# Tuning a minibinder against a DUF695 protein

Our target is a bacterial protein containing a DUF695 domain. The site is an exposed strand edge with neighbouring helices and loops, where acidic and hydrophobic side chains mingle. Everything we conclude about binding comes from computed structures and outcomes, not from measurement.

Here is the target: MAEDKEFRVVIPKEHYKILNFNTDGLPGVAVVNKSLAEFEPKEVFVWHCSVMLQCEKLIENGMPSREEVEILDKFGDFLDDKIKGDNKEKPNGLFLARITWNETRELIWRIFDPEIVNDFLTDLIEREDHTRNFDYRIDEDEDWKLTEWHLKKRE

And here is the 65-residue starting binder: MVKVRLKLRKRKKGVAIDIVVEDIDKGKKAYRSFHVKNKEEALKAALDWLRDDKGLTDVPIEIEE

In silico complex, binder last:
Amino acid sequence: MAEDKEFRVVIPKEHYKILNFNTDGLPGVAVVNKSLAEFEPKEVFVWHCSVMLQCEKLIENGMPSREEVEILDKFGDFLDDKIKGDNKEKPNGLFLARITWNETRELIWRIFDPEIVNDFLTDLIEREDHTRNFDYRIDEDEDWKLTEWHLKKRE
Amino acid sequence: MVKVRLKLRKRKKGVAIDIVVEDIDKGKKAYRSFHVKNKEEALKAALDWLRDDKGLTDVPIEIEE
Repeated sequence: MAEDKEFRVVIPKEHYKILNFNTDGLPGVAVVNKSLAEFEPKEVFVWHCSVMLQCEKLIENGMPSREEVEILDKFGDFLDDKIKGDNKEKPNGLFLARITWNETRELIWRIFDPEIVNDFLTDLIEREDHTRNFDYRIDEDEDWKLTEWHLKKRE
Repeated sequence: MVKVRLKLRKRKKGVAIDIVVEDIDKGKKAYRSFHVKNKEEALKAALDWLRDDKGLTDVPIEIEE
């Protein structure tokens, strides 16, 4: 058989860090899984997927209301479940970050098979079976360069 | 050689546009989908994104509906 093609991936225990920031005079919050800073093998997850959710129920500073957070969390959990798939030992994605700012919530994953994710997301758009409107992009990022801001050490 | 495929999807409100960019020489791919108000805006937004984000102009584009 072909060697190394079914390598088992050890998924690290999640360690989230919350980062408060201010951009263009508006507050934002990023929740980042810092466990991915030392994840190996990086070559398994070379695709970077960003899903930008449109928040609807807002408070004055552009952040979602408590009601909206519950809706966004539920939709985000649904996306996460589908993107990662049914096999917990060989997930299709690793959740990297959630960034809420200025009427949006961005969800970011590192992805193994981008066609699975693209097919799933385009199907949701086609069926209009999504709790909130969203845009997305998926880019190849072999060196994990797109993760650097999120995963850099902060003193 | 770079290939670009666009798929336009009419929605109840507006148009969704799916974009797949494939750079065969570099072995790279990118996927994007977003919503705009109408077909004319969809094509303009796609061309703007290709130019501004991917640095691509004057590339062959296939369009599907």

The binder's third strand pairs with the target's backbone at Tyr136 and Ile138. Each mutant is made from the best design so far, which we'll call the working design, and is compared with it.

## R11N and R32T

We begin with two binder arginines. Arg11, in a loop, hydrogen-bonds to the target's Ile125 backbone and forms a salt bridge with its Glu128. Arg32, on the third strand, rests against the target's like-charged Arg137.

Think of this pair as a predicted downgrade to binding. The mutant can't be placed reliably on the target, and we can't separate the swaps' effects. The starting design stays.

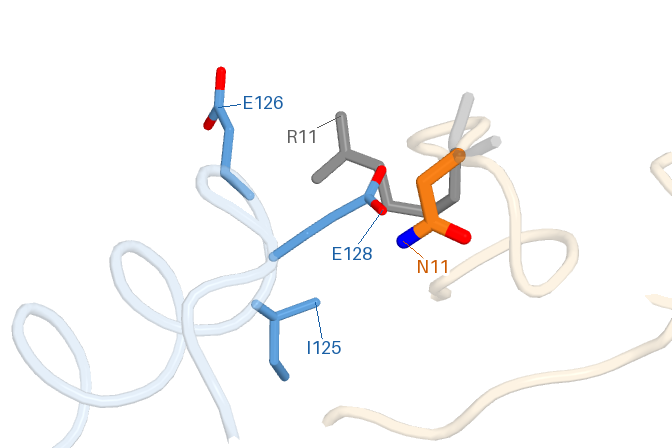
R11N, with the old side chain in gray, the new one in orange, and target residues Ile125, Glu126 and Glu128 in blue. Dashes in these pictures mark polar contacts in a single prediction; the text goes by what most predictions agree on, which may be fewer bonds.

## R11Q

Now Arg11, which also leans on the target's Ile125 and Glu128, becomes glutamine.

Compared with the working design, R11Q produces far tighter predicted binding, and we carry it forward. Gln11 gives up the salt bridge but keeps the backbone hydrogen bond, while binder Arg32 and Ser33 gain bonds to the target's Tyr136 backbone. Glutamine may supply the loop's hydrogen bond at a length that lets the strands settle together.

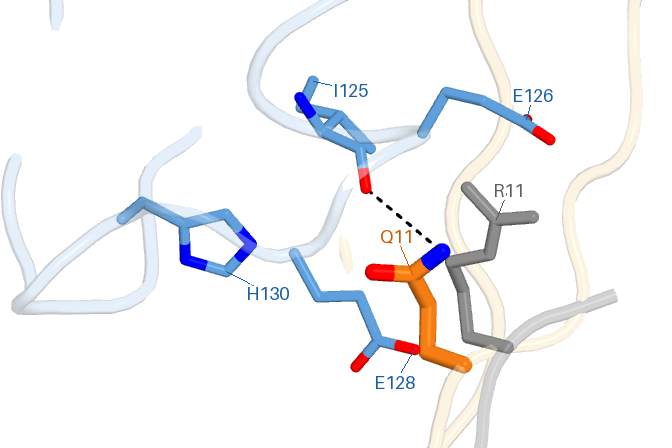
R11Q beside target residues Ile125, Glu126, Glu128 and His130.

## A16K

Ala16, on the binder's second strand, only grazes the target's Ile125.

With lysine there, the prediction reads: probably a far worse binder. Lys16 does reach the target's Ile125, Phe134 backbone and Asp135, but contacts disappear elsewhere, including binder Tyr31 against target Trp47. The long side chain may unseat the binder, despite its new salt bridge.

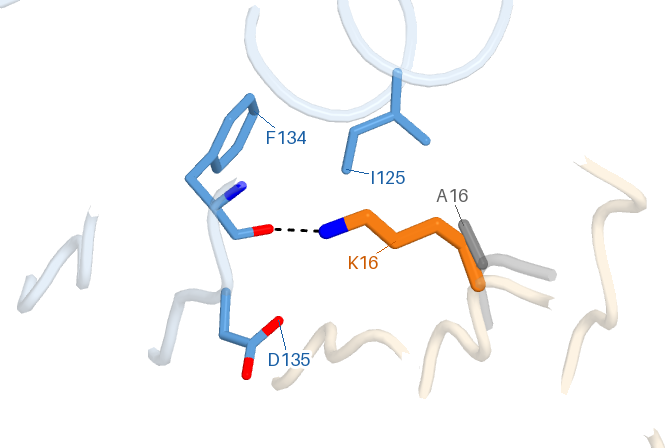
A16K with target residues Ile125, Phe134 and Asp135.

## Q11Y

Binder Gln11 bonds to the target's Ile125 backbone and lies against its Glu128. Suppose it becomes tyrosine.

Basically, Q11Y pushes predicted binding sharply downward. No dependable bound arrangement emerges, so we can only suspect that a bulky ring can't reproduce the amide's hydrogen bond.

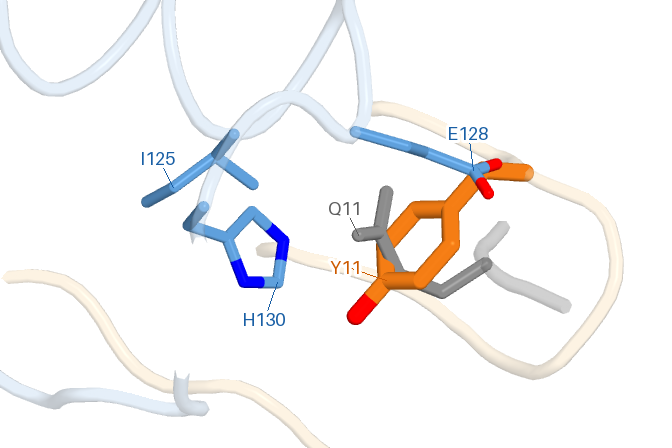
Q11Y near target residues Ile125, Glu128 and His130.

## Q11M

The same glutamine, with the same contacts, now becomes methionine, which is similar in length.

Per the model, binding moves far downward from the working design. Met11 touches the target's Ile125 and Glu128, but its side chain can't donate a hydrogen bond. This suggests that the position needs a donor as well as a suitable size.

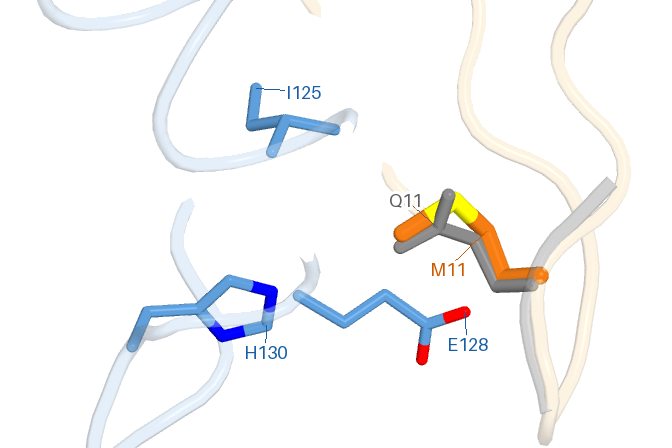
Q11M alongside target residues Ile125, Glu128 and His130.

## Y31D

Tyr31, on the binder's third strand, nestles among the target's Trp47, Pro114, Glu115, Asn118 and Ile138. It hydrogen-bonds to that glutamate and pairs backbones with that isoleucine.

For Y31D, the computed call is far worse, and the binder's position becomes uncertain. Aspartate is presumably too small to cover this patch, and it would put negative charge beside the target's Glu115.

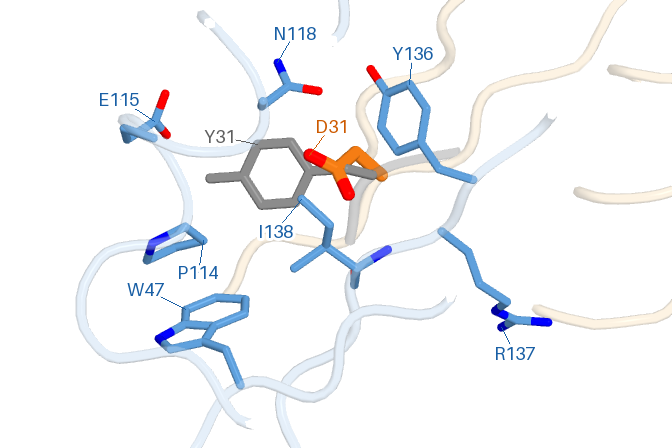
Y31D laid onto the earlier design's pose, among target residues including Trp47, Pro114, Glu115 and Ile138.

## A30L and Y31M

Here binder Tyr31, in that same patch, becomes methionine. Its neighbour Ala30, which just brushes the target's Ile138 and Asp139, becomes leucine.

Think of the combination as a large downgrade to modelled binding. There is no trustworthy complex to inspect. Losing the ring is a plausible cause, but the leucine could contribute.

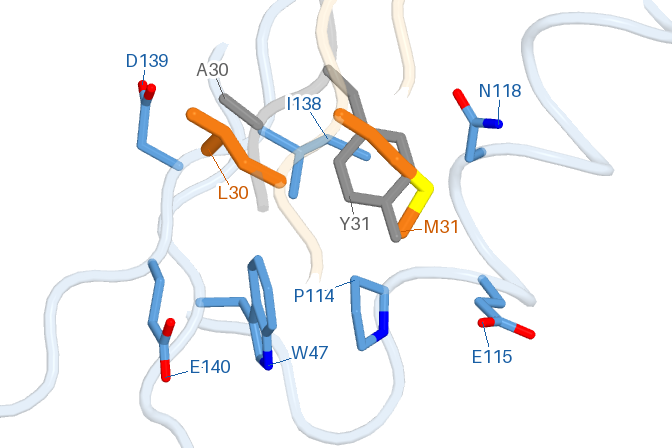
Y31M and A30L with target residues including Trp47, Glu115, Ile138 and Asp139.

## R9Y and W49Y

Arg9, on the binder's first strand, forms a salt bridge with target Glu126. Trp49, on the binder's helix, hardly reaches target Arg137. Both become tyrosine.

Together they produce tighter predicted binding than the working design, so we keep both. Tyr9 lies across the target's Thr122, Ile125 and Glu126, while Tyr49 stays marginal. Binder Gln11 gains a hydrogen bond to target His130, and binder Lys28 a salt bridge to target Glu140. A ring covering the target's helix may outweigh an exposed charge pair, though neither swap is tested alone.

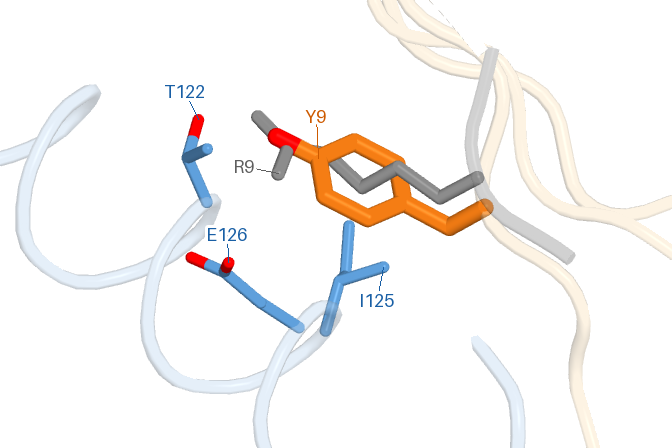
R9Y beside target residues Thr122, Ile125 and Glu126.

## E62T

Glu62 sits on the binder's fourth strand and makes no lasting contact with the target.

The prediction marks E62T as probably a neutral change. Threonine doesn't engage the target either, which likely explains it. The working design keeps glutamate.

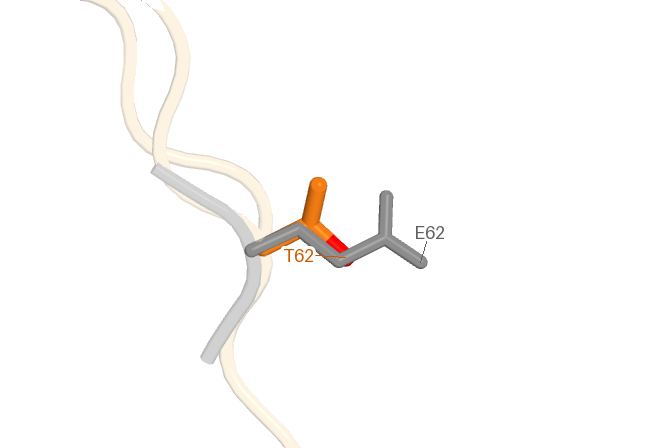
E62T, with no target residue close enough to draw.

## A30L

Now A30L comes alone. Recall that the binder's alanine only skims the target's Ile138 and Asp139.

Basically, this swap pushes expected binding downward. Leu30 makes only glancing contacts, and its neighbours Lys29 and Tyr31 lose their hold on target Glu115. The added bulk seems to disturb the strand for little return.

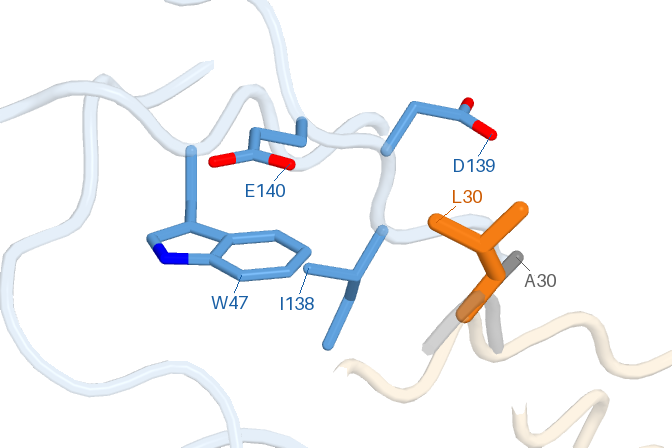
A30L near target residues Trp47, Ile138, Asp139 and Glu140.

## R32Y and F34D

Binder Arg32 bonds to the target's Tyr136 backbone and rests on its Arg137. Further along the binder's strand, Phe34 has faint contact with target Asp135.

Per the model, binding after both swaps moves neither up nor down, and we keep neither. Tyr32 loses the backbone bond, and Asp34 sits near the like-charged target Asp135. New contacts elsewhere, such as binder Asp18 bonding to target Tyr136, may compensate.

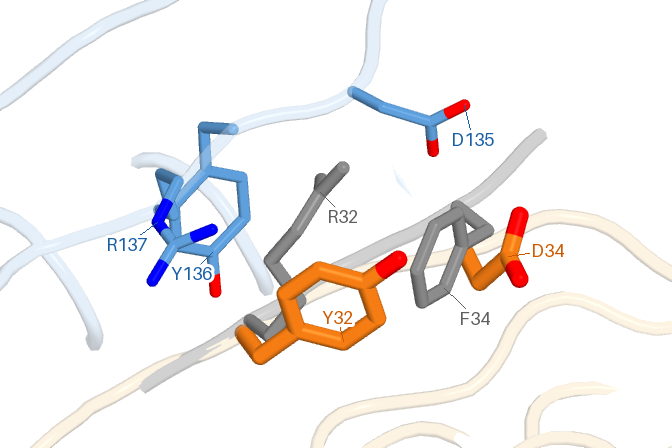
R32Y and F34D opposite target residues Asp135, Tyr136 and Arg137.

## Y31R and H35Y

Binder Tyr31 currently covers the target's Pro114, Glu115, Asn118 and Ile138. His35, on the same binder strand, hydrogen-bonds to target Asn133 and, through its backbone, to target Asp135.

The computed call on this pair is far worse, with no convincing placement of the binder. That fits a need for a ring at binder position 31, although the histidine swap may share the blame.

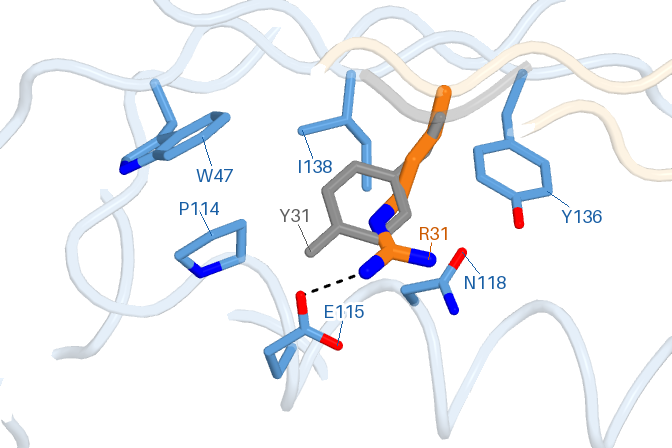
Y31R among target residues including Trp47, Pro114, Glu115 and Asn118.

## R32E

Binder Arg32, bonded to the target's Tyr136 backbone, still sits beside the positive target Arg137. What happens if we reverse its charge?

Think of R32E as a major downgrade to predicted binding. Glu32 does form a salt bridge with that arginine, while the backbone bond goes. Yet the mutant carrying Tyr32 loses that bond at no net cost, so the contacts don't fully explain this.

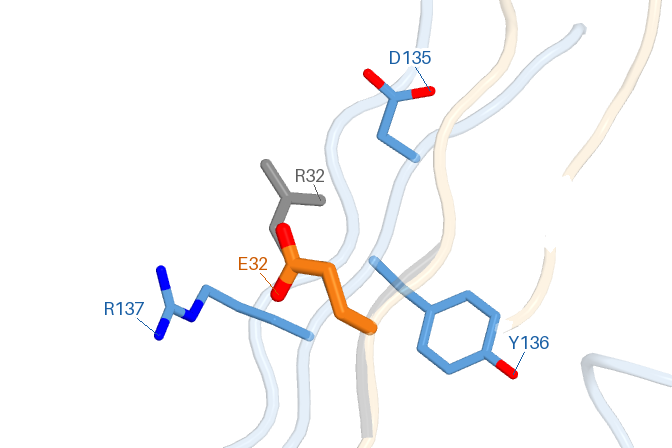
R32E with target residues Asp135, Tyr136 and Arg137.

## D18N

Asp18, on the binder's second strand, hydrogen-bonds to target Thr122. Asparagine has nearly the same shape without the charge.

Against the working design, D18N produces tighter modelled binding, and we adopt it. Asn18 only lightly touches the target's Thr122, Ile125 and Tyr136, so no new contact accounts for the gain. Perhaps a neutral group is easier to bury against this acidic target.

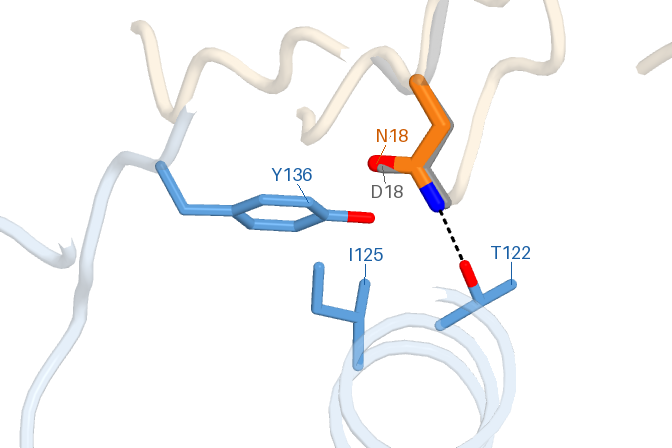
D18N near target residues Thr122, Ile125 and Tyr136.

## R32W

We return to binder Arg32, with its bond to the target's Tyr136 backbone and its contact with target Arg137.

For tryptophan, the prediction reads: probably a much worse binder. Trp32 still lies on the arginine but lacks the bond. Binder Gln11 and His35 also lose their bonds to target His130 and Asn133, so the large ring may shift the wider interface.

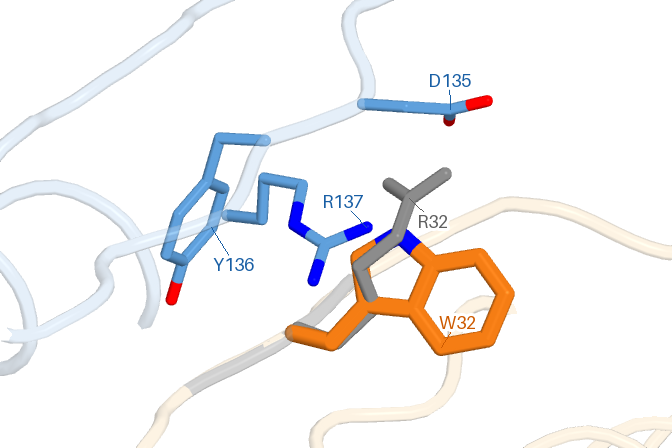
R32W beside target residues Asp135, Tyr136 and Arg137.

## Y31F

This swap removes just the hydroxyl from binder Tyr31, which hydrogen-bonds to target Glu115 while its ring covers the surrounding patch.

Basically, Y31F leaves predicted binding about where it is, and tyrosine stays. Phe31 loses that bond and the contact with target Trp47, but keeps the other packing and the backbone pairing. The ring appears to matter more than the hydroxyl.

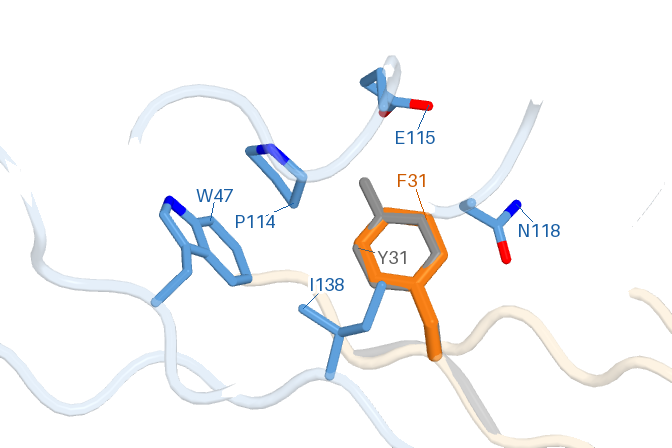
Y31F among target residues Trp47, Pro114, Glu115, Asn118 and Ile138.

## Y9I

Binder Tyr9 now rests on the target's Ile125 and Glu126, and here it becomes isoleucine.

Per the model, binding moves downward from the working design. Ile9 touches the same residues, but binder Gln11 loses its bond to target His130, and contacts gained elsewhere apparently don't compensate. The flat ring may help position the nearby binder loop.

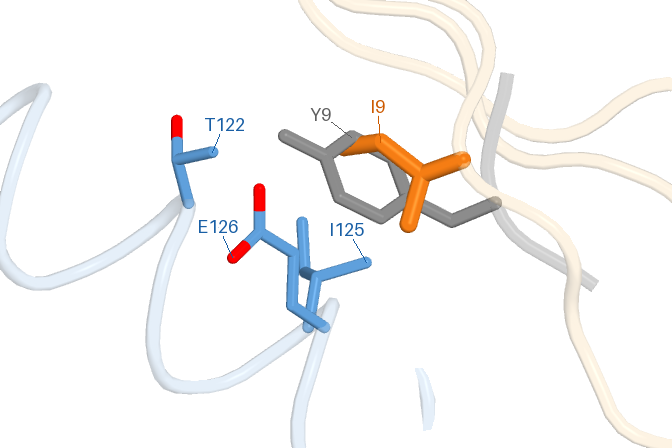
Y9I with target residues Thr122, Ile125 and Glu126.

## R9Y, R11Q, D18N and W49Y together

The best design carries these four swaps. It is predicted to bind far better than the start, with a confidently modelled interface.

Its sequence is: MVKVRLKLYKQKKGVAINIVVEDIDKGKKAYRSFHVKNKEEALKAALDYLRDDKGLTDVPIEIEE

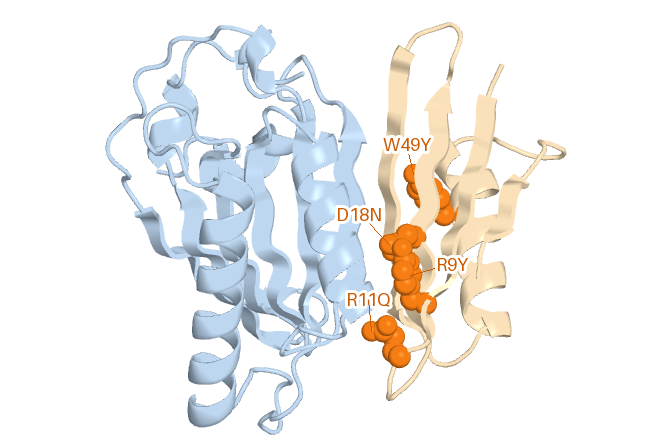
The final complex, with the target in pale blue, the binder in pale orange, and the side chains changed by R9Y, R11Q, D18N and W49Y as orange spheres.

So what does this target want? The predictions favor a binder strand paired with the target's Tyr136 and Ile138, carrying tyrosine or phenylalanine at position 31, flanked by a small Ala30 and by Arg32. Near the target's Ile125, they favor glutamine's hydrogen-bonding amide at binder position 11, tyrosine over isoleucine at 9, and neutral asparagine over aspartate at 18.

They argue against removing the binder's ring at 31, and against lysine at 16, leucine at 30, methionine or tyrosine at 11, and glutamate or tryptophan at 32. And be wary of chasing salt bridges: binder Lys16 and Glu32 each make one, and both are predicted to bind far worse.